# Antibody Fv designs against bacterial small ribosomal subunit protein bS16

Target: MTVIRLTRMGRKKRPFYRIAVTDSRKRRDGGWIELIGYYNPMTKELQVDNERVDYWVGVGAQLSDRVKKITGR

Starting Fv, numbered sequentially along each chain: VH: QVQLVQSGAEVKKPGSSVKVSCKASGGTFSSYVISWVRQAPGQGLEWMGGIVYRSGRTNYAQKFQGRVTITADESTSTAYMELSSLRSEDTAVYYCARTEYPNVDDEDDEDEYEEIWGQGTTVTVSS VL: QSALTQPASVSASPGQSITISCTGTSSDAIKLRPVSWYQQHPGKAPKLLIFDVSNRQSGVSHRFSGSKSGNTASLTISGLQAEDEADYYCASELPGVRTVFGTGTKVTVL

Predicted complex (target, then binder):
Amino acid sequence: MTVIRLTRMGRKKRPFYRIAVTDSRKRRDGGWIELIGYYNPMTKELQVDNERVDYWVGVGAQLSDRVKKITGR
Amino acid sequence: QVQLVQSGAEVKKPGSSVKVSCKASGGTFSSYVISWVRQAPGQGLEWMGGIVYRSGRTNYAQKFQGRVTITADESTSTAYMELSSLRSEDTAVYYCARTEYPNVDDEDDEDEYEEIWGQGTTVTVSS
Amino acid sequence: QSALTQPASVSASPGQSITISCTGTSSDAIKLRPVSWYQQHPGKAPKLLIFDVSNRQSGVSHRFSGSKSGNTASLTISGLQAEDEADYYCASELPGVRTVFGTGTKVTVL
């Protein structure tokens, strides 16, 4: 199953995130497919490639709850 | 230890093409991005493009769009960069680099962001 | 894509600390993006020192540290040693795993 989710960058005390398209069936084997954005939860700043989000959703990808919330989708 | 080994130096005429190979010796490629970076003599590093190894998705710097093609062969653990319509300004050392991103949602994993570089391939374009 | 701006050169004596800046070409070009730092000795491939702004690559000395404030990232080298004489590049990651390098800084150990 293809999921758009956050992957943590930085240290636990000051995290920020990459927004990644992943394949949950191959998580152990690096299920990462595409990197489409960045999110800083401390400042609420978001950069995301909406065209790529639209593409992946259009082909059946799911958004994690956090990605739904931060993108307003 | 994984190493990236690039093909040997090349001398090319203007208008021709060059294809540089980058082979990983050992290790797996499932979560990797292969990037191509060049450096003209006495100049800085210039990103040309990259490929997500597993998916085959590529992105190219605008400067090289239409002249560069990056491919990967999973069965041989080899990536390629082909640059066409060569000019004297393309004389440079061409590097490949492999970047491994951490596994998604693996907060307890000791895997870290890791990047290794090939030795470089000198391409000289002259009449 | 415009290169990130770095000073052309920085020099200091052994044991001192130096800081190399890396500034986006617009006021927020790298504000939200990861920044990496590379060391390159003459004739050698670049070596990754710092990724994701402040994380050291495995095997890199704790004398190297990275930070970012707004649109400017910084690499600090403490306890400068002769072996630190090299060129240093910052780089910013963009979506699609695209990369923009800085203009490069030559570090001279006096």

All structures and effects were predicted by computation, and none was measured.

## Around target Gly30, Trp32 and Tyr38

Design 1 combined heavy Ser31Arg and light Pro34Gly. The serine had rested on target Gly30, the proline on target Met9 and Tyr38. The target was predicted to be engaged far worse than by the parent, here the starting Fv. No reliable pose emerged. Arginine may have crowded the site, or glycine loosened the loop.

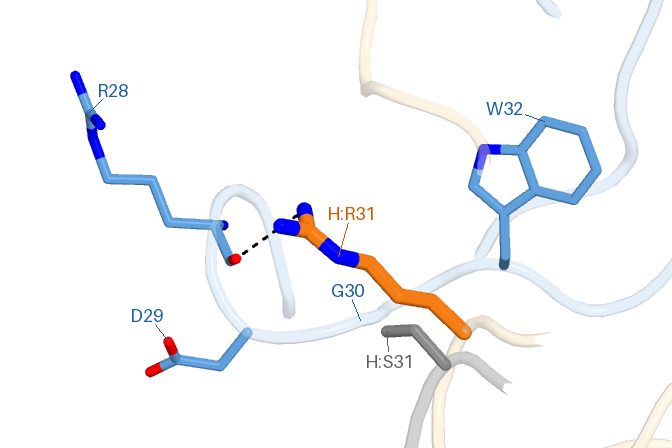
Heavy Ser31Arg near target Asp29, Gly30 and Trp32, with the old side chain gray, the new orange and the target blue. These views use one predicted model apiece and draw its polar contacts as dashes; only those that persist from model to model count as bonds in the text.

Design 2 carried heavy Ser30Tyr, light Leu94Glu and light Gly96Ile. The serine had grazed target Asp29, while the leucine and glycine made backbone hydrogen bonds to target Tyr38 and Leu35, respectively. Seemingly, predicted affinity was lower than the parent's. The pose was uncertain, though branched isoleucine could have disturbed the backbone pairing.

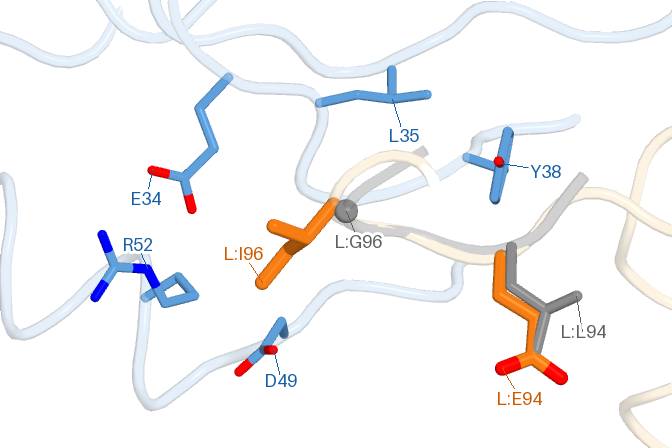
Light Gly96Ile and Leu94Glu near target Leu35 and Tyr38.

Design 3 paired heavy Val104Trp, at a contact with target Thr7, with light Leu94Ser, at the bond to target Tyr38. Essentially no effect on affinity was expected, and the parent stayed. Tryptophan spread across target Thr7, Ala20, Thr22, Arg27, Gly31 and Trp32 without evident benefit. Serine kept the backbone bond, which apparently did not need leucine.

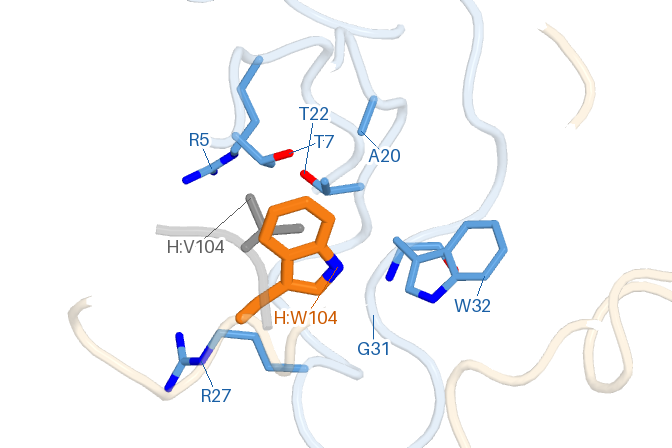
Heavy Val104Trp with target Thr7, Thr22, Arg27 and Trp32.

Design 4 made heavy Val33Trp, heavy Asn103Gln and light Asp52Gln. Valine had lain against target Trp32, asparagine had brushed target Arg27 and Gly30, and aspartate had touched target Met9 and salt-bridged target Arg18. By prediction, this Fv might well bind far less avidly. It had no dependable pose; crowding or the lost charge pair were possible causes.

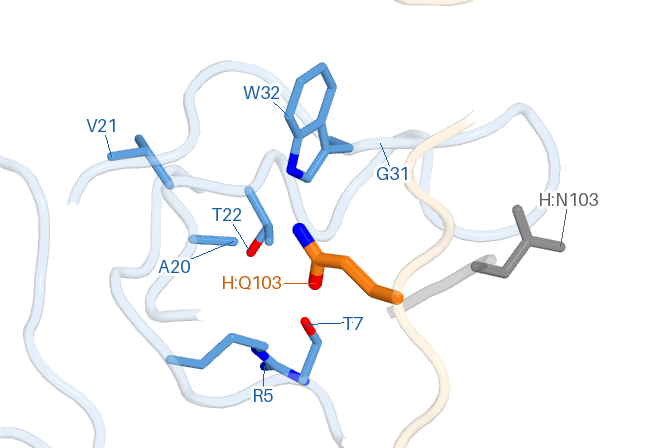
Heavy Asn103Gln, overlaid on the parent's pose, near target Arg5, Thr22 and Trp32.

## The second and third loops

Design 5 introduced heavy Val52Ile, heavy Glu110Ile and light Leu94Gly. Valine had contacted target Trp32, glutamate had no lasting partner, and leucine's backbone had bonded to target Tyr38. The modelled target was engaged better, and this became the parent. Contacts were essentially unchanged and did not explain the gain.

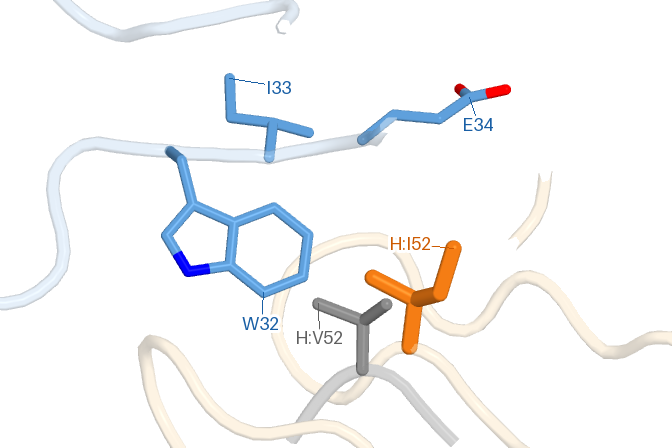
Heavy Val52Ile beside target Trp32, Ile33 and Glu34.

Design 6 combined heavy Asp106Ile, light Lys31Glu and light Pro95His. Aspartate had lacked a steady contact, lysine had salt-bridged target Glu45, and proline had sat against target Ile36, Tyr38 and Gln47. Computed affinity appeared far below the parent's. No pose was convincing, but placing glutamate opposite glutamate plausibly turned attraction into repulsion.

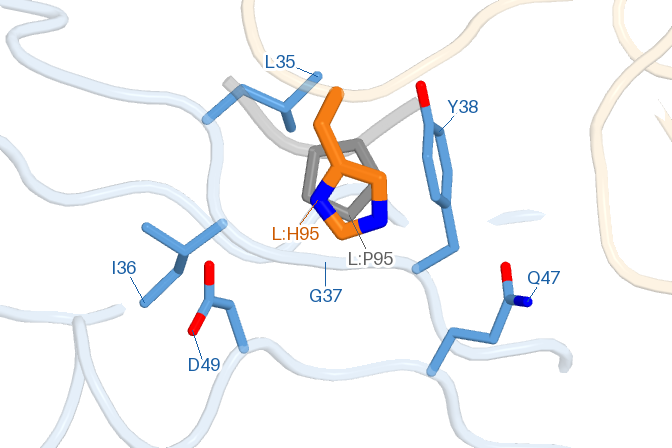
Light Pro95His near target Ile36, Tyr38 and Gln47.

Design 7 carried heavy Pro102Gly and Tyr113Arg, both at glancing contacts with target Arg18, and light Gly94Leu, at the bond to target Tyr38. The expected effect on affinity was detrimental. Leucine kept the bond and glycine had no steady partner. The new arginine approached target Arg18, so repulsion may have contributed.

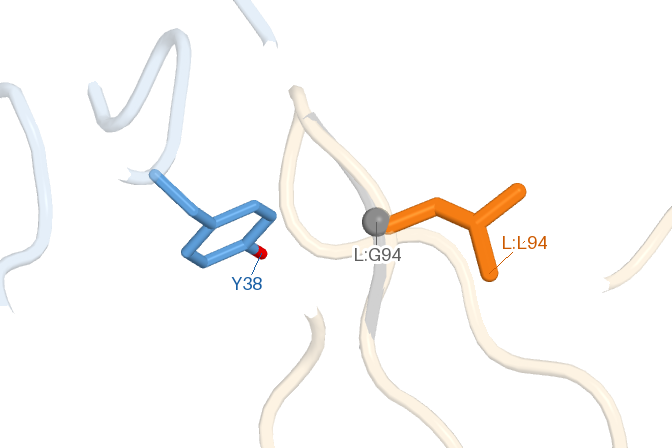
Light Gly94Leu beside target Tyr38.

Design 8 paired heavy Asp105Tyr with light Asp52Ser. These aspartates had salt-bridged target Arg27 and Arg18, respectively. The modelled Fv might well bind less avidly. Tyrosine leaned on target Arg5, and serine hydrogen-bonded to the backbone of target Met9. These contacts perhaps did not repay the lost charge pairs, though neither mutation was isolated.

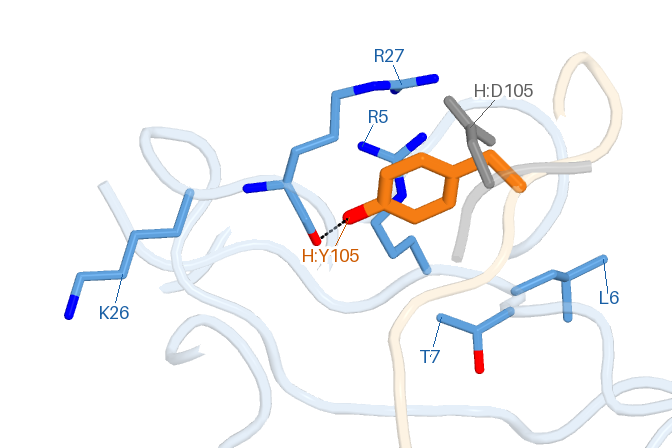
Heavy Asp105Tyr with target Arg5, Thr7 and Arg27.

Design 9 made heavy Pro102Gly, heavy Asp109Glu and light Lys31Asn. Proline had skimmed target Arg18, aspartate had no stable contact, and lysine had paired with target Glu45. Predicted engagement was about as good as with the parent, which was kept. Glycine and glutamate only grazed target Trp32 and Arg8, respectively. Asparagine hydrogen-bonded to target Glu45, suggesting a neutral donor could serve there.

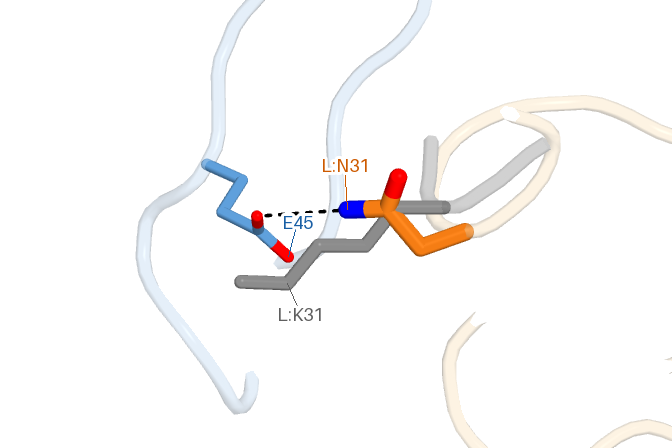
Light Lys31Asn facing target Glu45.

## The target's aromatic and basic patches

Design 10 combined heavy Tyr101Lys and light Leu32Arg. Tyrosine had nestled against target Arg18, Trp32 and Leu35, and leucine against target Glu45 and Leu46. Predicted affinity seemed far lower. The pose was unresolved, but both mutations put charge into packing positions, and lysine might have repelled target Arg18.

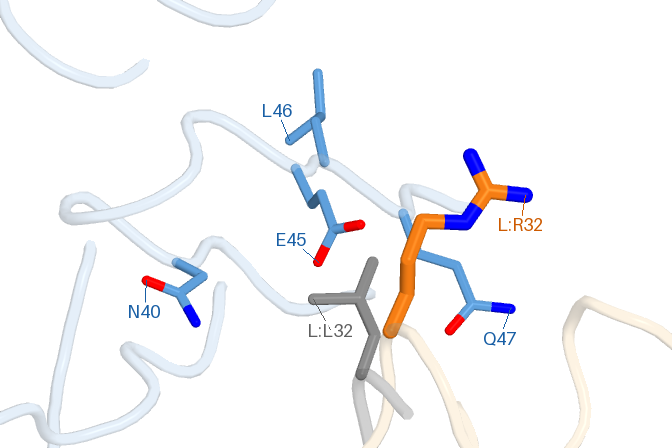
Light Leu32Arg near target Asn40, Glu45, Leu46 and Gln47.

Design 11 paired heavy Asp105Trp, at the salt bridge to target Arg27, with light Pro95Ile, at the contact with target Ile36, Tyr38 and Gln47. The computed effect on affinity was beneficial, making this the parent. Tryptophan covered target Arg5, Thr22 and Arg27. Isoleucine kept proline's partners and also reached target Gly37 and Val48. Broader packing at either site may have helped.

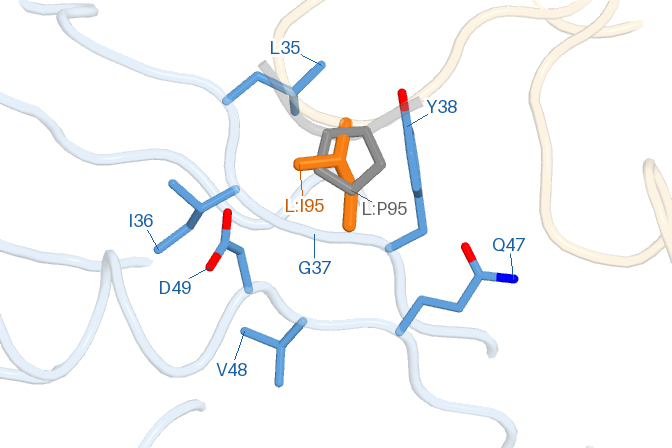
Light Pro95Ile with target Ile36, Gly37, Tyr38, Gln47 and Val48.

Design 12 carried light Pro34Val and Glu93Leu. Proline had touched target Met9, Phe16 and Tyr38; glutamate had salt-bridged target Arg18 and hydrogen-bonded to target Tyr38. Prediction suggested much less avid binding. No trustworthy pose was found. Leucine could supply neither polar bond, and valine may have altered the loop.

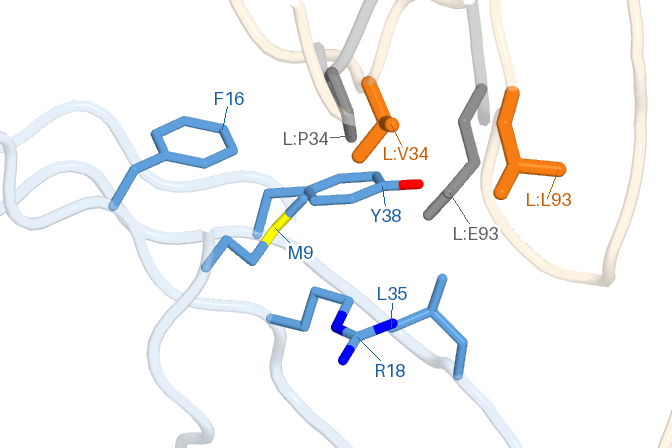
Light Pro34Val and Glu93Leu near target Met9, Phe16, Arg18 and Tyr38.

Design 13 combined heavy Ser55Leu, where serine had scarcely reached target Ile33, with heavy Trp105Asp, where tryptophan had covered target Arg5, Thr22 and Arg27. The target was predicted to be engaged better, and this became the parent. Leucine packed against target Ile33, Glu34 and Trp56, while the restored aspartate salt-bridged target Arg5. Heavy Val104 and Asp106 gained backbone bonds to target Arg8, whereas heavy Glu107 and light Gly94 and Gly96 lost their backbone bonds to the target. Added hydrophobic contact and charge pairing could both have contributed.

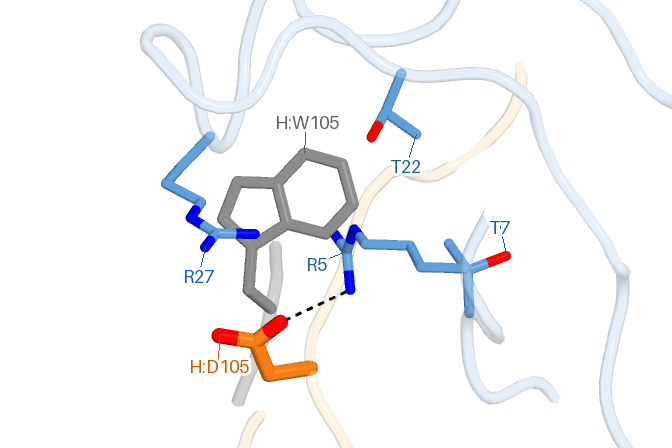
Heavy Trp105Asp with target Arg5, Thr22 and Arg27.

Design 14 made heavy Arg57Val and light Leu32Ser. Arginine had salt-bridged target Glu34, despite nearby target Arg52. Leucine had lain among target Phe16, Tyr38 to Asn40, and Glu45 to Gln47. Modelled affinity appeared far lower than the parent's. No credible pose remained, possibly because the shorter side chains gave up these anchors.

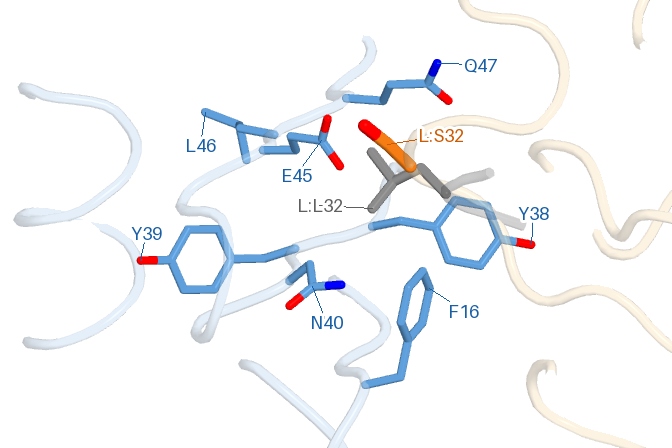
Light Leu32Ser near target Phe16, Tyr38, Asn40 and Leu46.

Design 15 paired heavy Asn103Tyr and Val104Gly. Asparagine had hydrogen-bonded to target Arg5 and the Arg27 backbone, and valine had paired backbones with target Arg8. The predicted effect on affinity was detrimental. Tyrosine met target Thr22 and Gly31, and glycine's backbone bonded to target Arg5. Heavy Asp106 also lost its bond to target Arg8, suggesting a disrupted hydrogen-bond network.

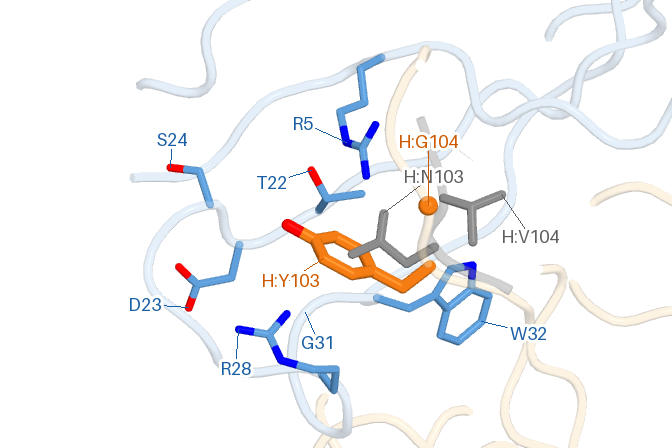
Heavy Asn103Tyr and Val104Gly near target Arg5, Thr22 and Gly31.

## The whole interface

Design 13 was best overall, retaining heavy Val52Ile, Ser55Leu and Glu110Ile and light Leu94Gly and Pro95Ile. It was predicted to bind far better than the start, with moderate confidence in its interface.

Final Fv: VH: QVQLVQSGAEVKKPGSSVKVSCKASGGTFSSYVISWVRQAPGQGLEWMGGIIYRLGRTNYAQKFQGRVTITADESTSTAYMELSSLRSEDTAVYYCARTEYPNVDDEDDIDEYEEIWGQGTTVTVSS VL: QSALTQPASVSASPGQSITISCTGTSSDAIKLRPVSWYQQHPGKAPKLLIFDVSNRQSGVSHRFSGSKSGNTASLTISGLQAEDEADYYCASEGIGVRTVFGTGTKVTVL

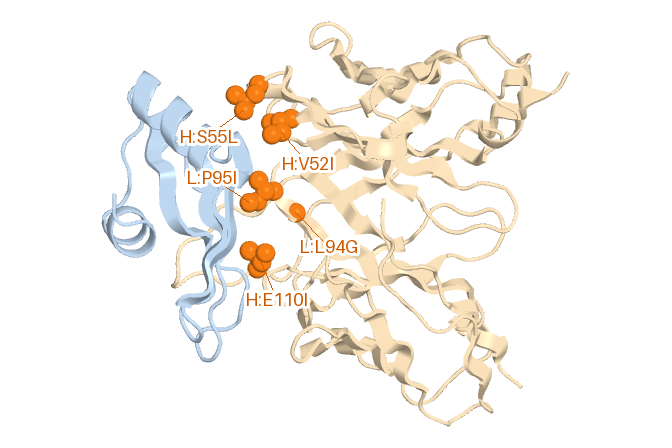
The final complex, with the target pale blue, the binder pale orange and side chains differing from the start as orange spheres.

Although no mutation was tested alone, the predictions favored nonpolar packing in two regions. Light Leu32, Pro34 and Ile95 surrounded target Tyr38, while heavy Val33, Leu55 and Tyr101 covered target Trp32 and Ile33.

They also favored complementary charges: light Asp52 and Glu93 at target Arg18, heavy Asp105 at target Arg5, and heavy Arg57 at target Glu34. Target Glu45 accepted lysine or asparagine at light 31. Small residues suited light 94, and heavy Asn103 and Val104 supported hydrogen bonding to the target.

The predictions argued against like charges opposite target Arg18 or Glu45, stripping the acids from around target Arg18, polar replacements for light Leu32, and extra bulk at heavy 31 or 33.